Side-chain substitutions in a minibinder against tick gamma-glutamylcyclotransferase

The target is gamma-glutamylcyclotransferase from Rhipicephalus ticks, and the sequence here may cover just one domain. The site is a mostly helical surface toward its C-terminus, where hydrophobic side chains are flanked by polar and charged ones. Every structure and binding outcome below is computed rather than measured.

Target sequence: MATSSSAGKGHSPDDVLYFAYGSNMWSHRVRIRNPTAKFFDIAELEGYYVDFVDDFKSWQGAAAILKKSTERTTHGVVWTIPKRDIHNLDRQEKEYEAANVTVKLPSGDKVDCRTYFYLTSRPGKENMPSLLYKAVIVAGAIEHKLPNSYIQELMKIPDNGKTQDSNIGVDIDKLRSYVNGYLSL

Starting 68-residue minibinder: MAKLKKAILIAAINILFLEAQLDEMKDDKERKRIKEQIEKAKETLRRLFRRYDRERAREARRRGRRRR

Predicted starting complex, target first:
């Protein structure tokens, strides 16, 4: 008999699942360029960890990349983004290559997501993110309740202490507004 | 201004992290300690924001007088 049972979490066929592991984990960052992004779930990407490379003017420091390591796991946020809007995300991530990965949800279900890998023609030089960039990553992780042990790892990432506003619409005032709202809850 | 912004960002992420720890903490004594840390950190952050607002206002008045 056709009993209604869902084998996993569903989403519209007109949407793409997007796995974010950096600044786009924070709703107030991802929605600057992708206002139609909707939270789907948190997830694990096995076999990768987040590292920081090079020096990006937009953040005044290194940017997050995925590096392979069979014994490491990256935690992140999965968003739904309408297919018609994917070009906004691709434009935002022009320094990266889009690819599909399989991530594991807290249910144990596996889903395929679009994510972004650093351009592989060069490996990138390890460097420190700005304090502002790190704060955004941590805020996104906390917003979506990534595991506390993973948030602790993110907090320990060395940073270069820079606090300058990004040229992409993220600044201390936006973070202040978020923190004030969050703490009032 | 740079040092003030740095202090604000550090305080902000520390408070957010304390809230995350509290959300998962079950032991009553530890929950009470974390709540006290949060309240103390909130007061510090409010003071830093007031200083930030004052310094930003001073900078805006200086620019306004020089332009017209």
């Amino acid at each position: 008999m056709a009993t209604s049972s869902s084998a996993g979490k569903g989403h519209s066929p007109d949407d793409v699942l997007y796995f974010a592991y950096g600044s786009n984990m924070w709703s107030h960052r991802v929605r600057i360029r992708n206002p139609t992004a909707k939270f789907f779930d948190i997830a694990e990407l096995e076999g990768y960890y987040v590292d920081f490379v090079d020096d990006f003017k937009s953040w005044q420091g290194a940017a997050a990349i995925l590096k392979k390591s069979t014994e490491r796991t990256t935690h992140g946020v999965v968003w739904t983004i309408p297919k018609r809007d994917i070009h906004n995300l691709d434009r935002q991530e022009k320094e990266y290559e889009a690819a599909n990965v399989t991530v594991k949800l807290p249910s144990g279900d596996k889903v395929d997501c679009r994510t972004y890998f650093y351009l592989t023609s060069r490996p990138g030089k390890e460097n420190m993110p700005s304090l502002l960039y790190k704060a955004v990553i941590v805020a996104g992780a906390i917003e979506h309740k990534l595991p506390n042990s993973y948030i602790q790892e993110l907090m320990k990432i060395p940073d270069n202490g820079k606090t300058q506003d990004s040229n992409i619409g993220v600044d201390i005032d936006k973070l202040r507004s978020y923190v004030n709202g969050y703490l009032s809850l | 201004m740079a040092k003030l912004k740095k202090a604000i960002l550090i305080a902000a992420i520390n408070i957010l992290f304390l809230e995350a720890q509290l959300d998962e903490m079950k032991d009553d004594k530890e929950r009470k300690r974390i709540k006290e840390q949060i309240e103390k950190a909130k007061e510090t952050l409010r003071r830093l924001f007031r200083r930030y607002d004052r310094e930003r206002a001073r900078e805006a008045r200086r620019r306004g007088r020089r332009r017209r």

The binder meets the site with two helices. Helix 1 runs from target L131 and I172 to target K145 and N148, while helix 2 lies against target D173, R176 and L183. Each round makes one substitution in the running best, which at first is the starting design.

Round 1 changes I to V at position 10, in helix 1, where the isoleucine rests against target L131. If valine is introduced, the prediction for binding is no real change. V10 only grazes L131, and binder K42 gains a hydrogen bond to the backbone of target L183. Binder K6 and L9 also cover L131, which may make the extra methyl group dispensable. I10 stays.

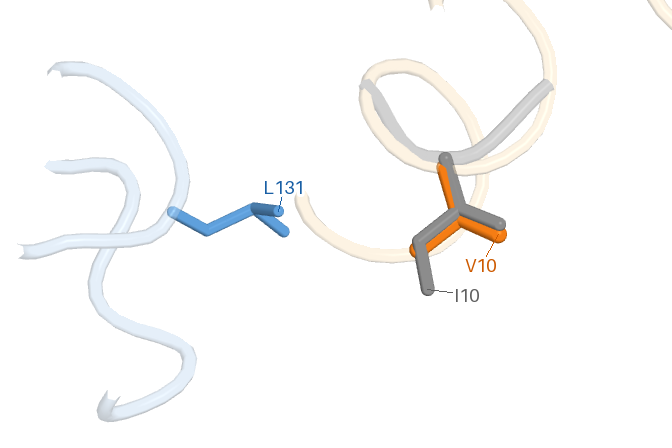
I to V at position 10 beside target L131, with the old side chain in gray, the new one in orange and the target in blue. Each close-up shows one of several predicted models, with close polar atoms joined by dashes; the text counts only contacts that most of the models share.

Round 2 changes K to I at position 5, in helix 1, where the lysine lies across target T163 and I172. With isoleucine, the binder likely ranks far below the running best. I5 touches the same residues, but binder L16 loses target V179 and binder A20 loses its backbone hydrogen bond to target N148. New contacts from binder K42 and L45 to the target's C-terminal end apparently do not compensate. Such distant changes suggest that the stiff, branched side chain shifts how the binder sits. K5 is kept.

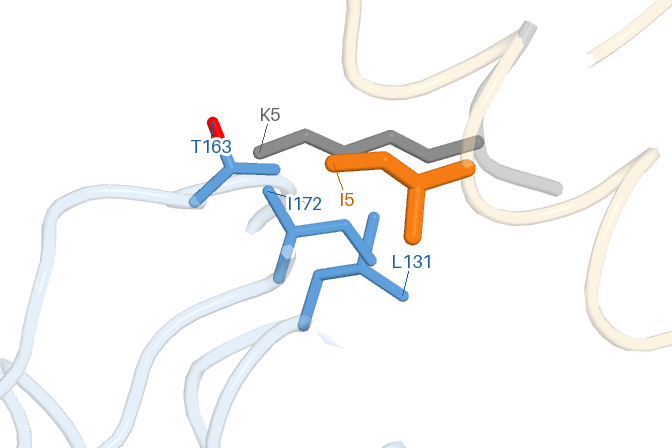
K to I at position 5 near target L131, T163 and I172, with the old binder superimposed on the new pose.

Round 3 changes F to K at position 49, in helix 2, where the ring leans on target R176. Modeling suggests that the binder loses a great deal of affinity. The variant cannot be placed reliably on the target, so its contacts are unknown. Plausibly, trading a ring that lies well against arginine for a positive charge both removes packing and adds repulsion. F49 remains.

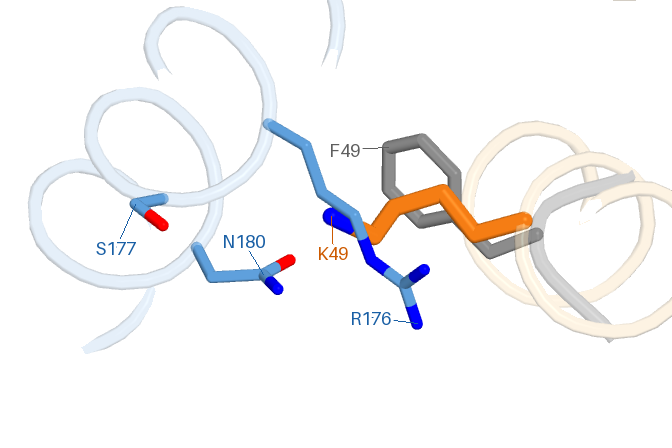
F to K at position 49 near target R176, S177 and N180, with the variant superimposed on the earlier pose.

Round 4 changes F to I at position 17, in helix 1, where the ring contacts target I151, Q152 and M155. The predicted verdict is a severe impairment of binding. No trustworthy bound arrangement emerges, so there are no contacts to explain it. Isoleucine is still hydrophobic, and a poor fit of its particular shape in this design is only a guess. The starting design continues.

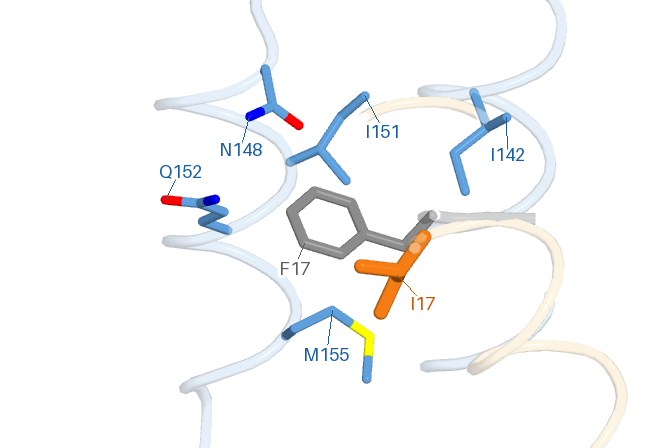
F to I at position 17, with target I142, N148, I151, Q152 and M155.

Round 5 changes I to V at position 15, in helix 1, where the isoleucine touches target L183. With valine, the binder likely ranks above the running best. V15 just brushes target Y182, binder K42 gains a hydrogen bond to the backbone of Y182, and binder E19 loses contact with L183. The smaller side chain may let the target's C-terminal end settle more comfortably against the binder. V15 is carried forward.

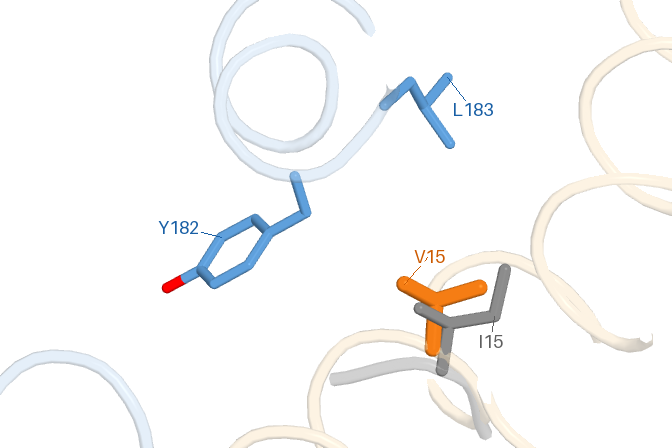
I to V at position 15, with target Y182 and L183.

Round 6 changes E to F at position 19, in helix 1, where the glutamate now rests on target Y182. Modeling suggests that the binder gains affinity. F19 keeps Y182 and reaches target L185 as well. Binder K42 moves its hydrogen bond from the backbone of Y182 to that of L185, and the salt bridge from binder D23 to target K145, seen in the starting design, reappears. An aromatic ring probably suits a tyrosine and leucine surface better than a carboxylate, which is costly to take out of water. F19 joins V15 in the running best.

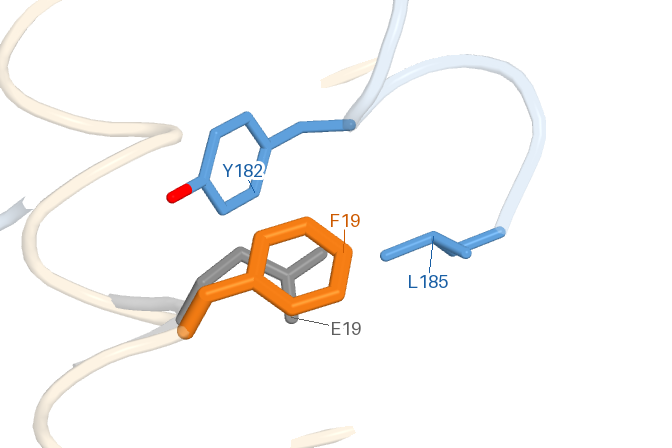
E to F at position 19, with target Y182 and L185.

Round 7 changes F to V at position 17, where the ring still meets target I151, Q152 and M155. If valine goes in, binding is predicted to stay about the same. V17 holds on to M155 alone, so the full ring seems unnecessary here. Valine is smaller than isoleucine and also beta-branched, so neither lost bulk nor branching alone explains round 4. V15 and F19 may make this design more forgiving, but the comparison does not isolate that. F17 stays.

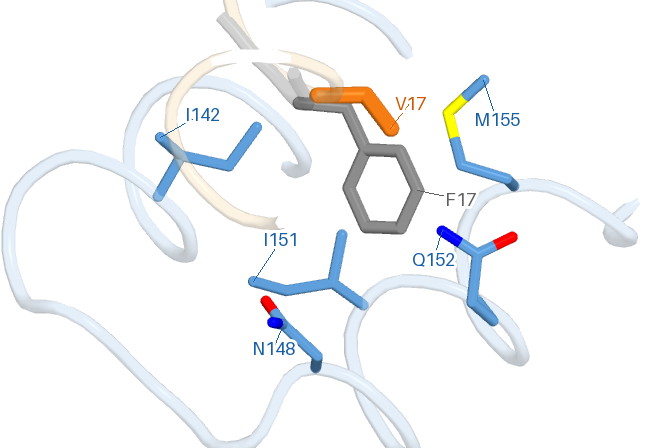
F to V at position 17, with target I142, N148, I151, Q152 and M155.

Round 8 changes L to F at position 16, in helix 1, where the leucine nestles among target A139, I142, Y178, V179 and Y182. With phenylalanine, the binder likely falls far below the running best. F16 keeps those neighbors and adds target L175, and binder F49 reaches V179. However, binder F17 loses target I151, and the backbone hydrogen bond from binder A20 to target N148 disappears. The ring is probably too bulky for the pocket and displaces the next turn of the helix. L16 is retained.

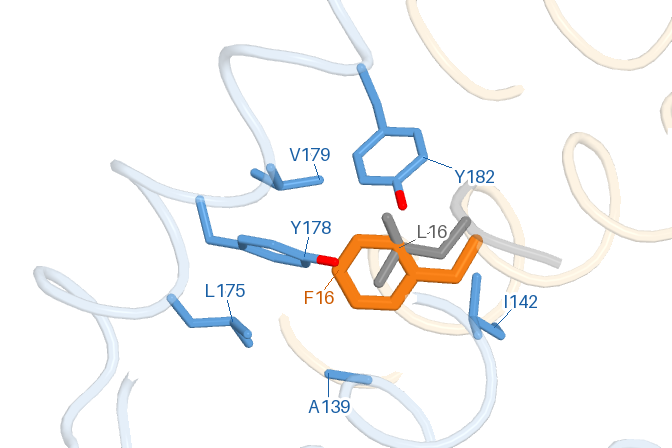
L to F at position 16, with target A139, I142, L175, Y178, V179 and Y182.

Round 9 changes R to W at position 46, in helix 2, where the arginine donates a hydrogen bond to the backbone of target L183. Modeling suggests that the binder retains its affinity. W46 lies against L183 instead, so a polar contact seems to be exchanged for a nonpolar one of similar worth. The running best keeps R46.

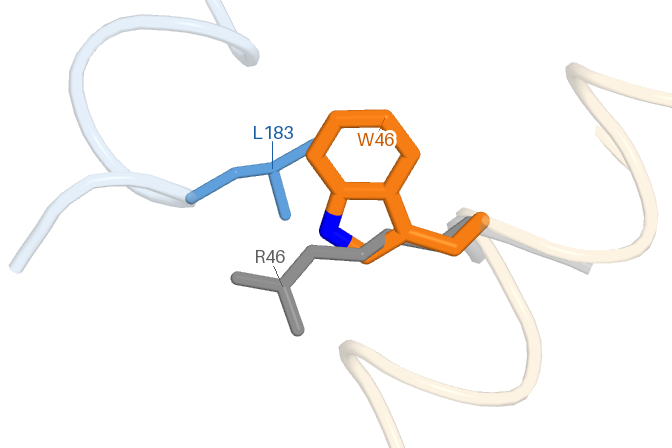
R to W at position 46, with target L183.

Round 10 changes D to E at position 23, in helix 1, where the aspartate forms a salt bridge with target K145. The computed verdict for binding is essentially no change. E23 preserves the bridge and also lies along the lysine, while binder A12 picks up target V179. The flexible lysine can presumably pair with an acid of either length. D23 stays.

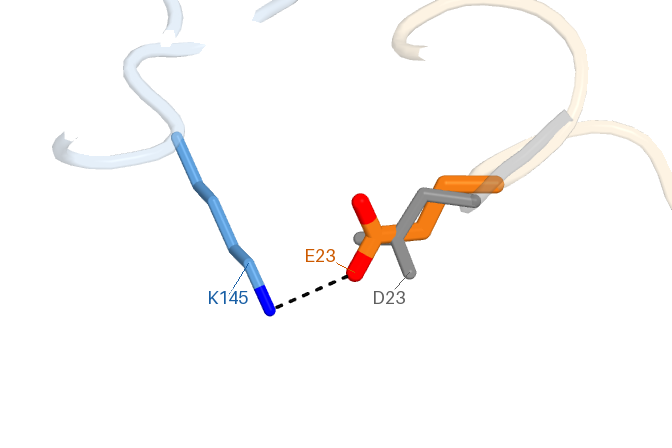
D to E at position 23, with target K145.

Round 11 changes D to W at position 23, again replacing the charged partner of target K145. With tryptophan, the binder likely ranks alongside the running best. W23 rests against the lysine without a salt bridge. Either ring packing makes up for the lost charge pair, or the pair contributes little to begin with. The substitution is not carried forward.

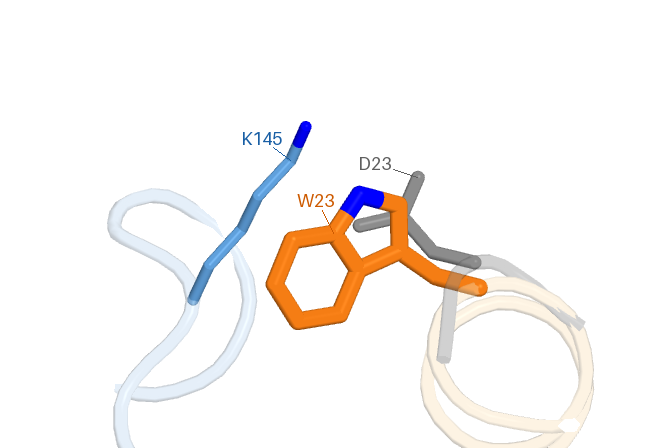
D to W at position 23, with target K145.

Round 12 changes D to N at position 23, swapping the acid that pairs with target K145 for a neutral amide of similar size. Modeled affinity holds about level. N23 hardly reaches the lysine and offers little packing in return, which suggests that the salt bridge is worth little, as is common for charge pairs open to water. D23 again remains.

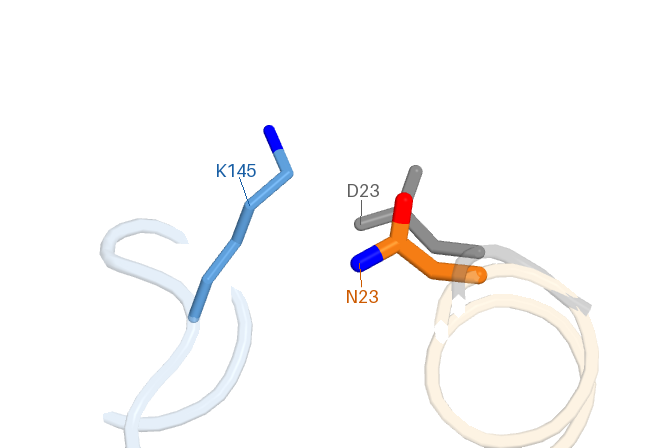
D to N at position 23, with target K145.

Round 13 changes F to Y at position 17, adding a hydroxyl to the ring that sits on target I151, Q152 and M155. If tyrosine is introduced, the expected effect on binding is negligible. Y17 touches the same residues, so the hydroxyl appears to be accommodated without adding anything useful. F17 is kept.

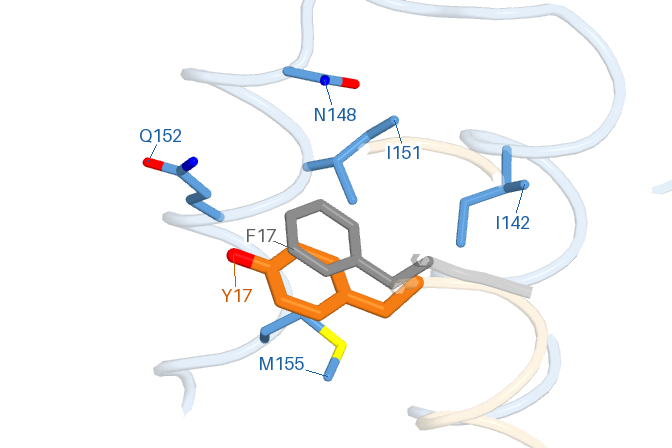
F to Y at position 17, with target I142, N148, I151, Q152 and M155.

Round 14 changes A to L at position 2, at the start of helix 1, where the alanine skims target T163. With leucine, the binder likely ranks level with the running best. L2 makes the same glancing contact with this loop residue, so the position is probably too peripheral for extra hydrophobic bulk to be buried. A2 stays.

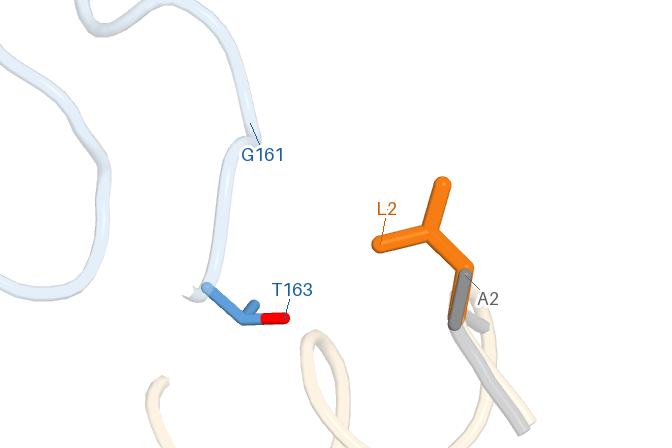
A to L at position 2, with target G161 and T163.

Round 15 changes L to I at position 16, in the pocket lined by target A139, I142, Y178, V179 and Y182. Modeling suggests that affinity is about unchanged. I16 keeps A139, I142 and Y182 but lets go of Y178 and V179. Meanwhile binder A12 meets V179 and binder F17 meets I142. Neighbors seem able to make up for a different shape of the same volume, whereas the larger phenylalanine is poorly tolerated. L16 remains.

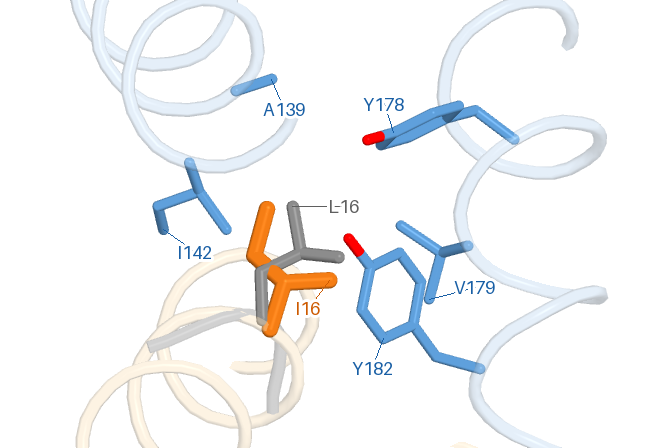
L to I at position 16, with target A139, I142, Y178, V179 and Y182.

Round 16 changes L to M at position 45, in helix 2, where the leucine contacts target L183. If methionine goes in, the prediction is much the same binding. M45 spans target V179 and L183, while binder I8 loses target I172, so the gain and loss may cancel. L45 is retained.

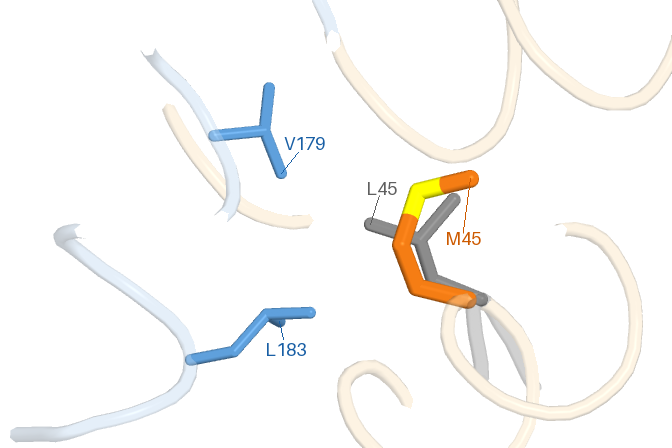
L to M at position 45, with target V179 and L183.

Round 17 changes Q to E at position 21, in helix 1, where the glutamine is only just in reach of target N148. With glutamate, the binder likely ranks alongside the running best. E21 is similarly marginal, and its charge apparently finds no partner on the target. Q21 stays.

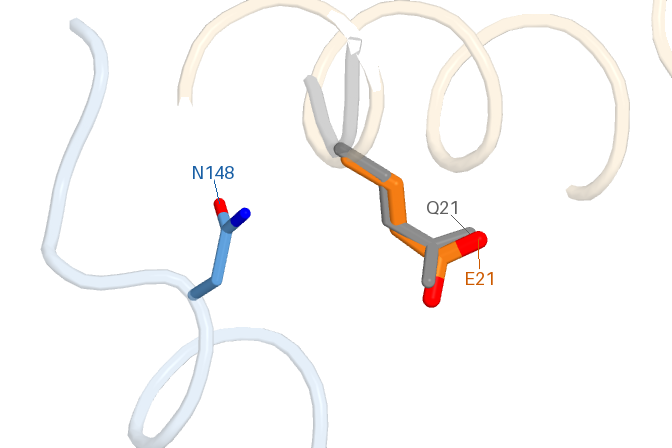
Q to E at position 21, with target N148.

The best design overall is the one from round 6, with I to V at position 15 and E to F at position 19. It is predicted to bind far better than the starting design, and its interface is modeled with confidence.

Final sequence: MAKLKKAILIAAINVLFLFAQLDEMKDDKERKRIKEQIEKAKETLRRLFRRYDRERAREARRRGRRRR

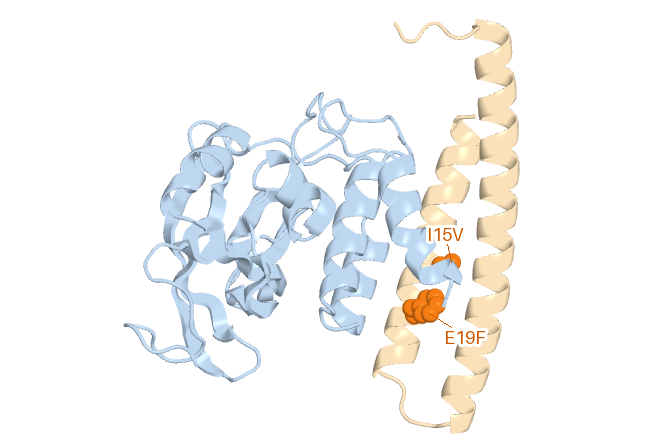
The final complex, with the target in pale blue, the binder in pale orange and the substituted side chains V15 and F19 as orange spheres.

For this target, the predictions favor a hydrophobic face on helix 1 with carefully sized side chains. Binder I8, L9 and I13, never varied here, cover target I172, L131, L132, A135 and M155. Position 16 suits leucine or isoleucine in the pocket around target A139, I142 and Y182. Near the target's C-terminus, valine is preferred to isoleucine at position 15, and phenylalanine to glutamate at position 19. With those two in place, position 17 accepts phenylalanine, tyrosine or valine.

Around that core, the predictions favor keeping binder K5 against target T163 and I172, and binder F49 against target R176. The modeled polar links from binder A20 and E24 to target N148, and from binder Y52, D53 and R56 to target D173 and R176, are not tested directly. Binder positions 2, 10, 21, 23, 45 and 46 are indifferent to the substitutions tried. The choices predicted to cost the most affinity, and so the ones to avoid, are phenylalanine at position 16, lysine at 49, isoleucine at 5 and, at least in the starting design, isoleucine at 17.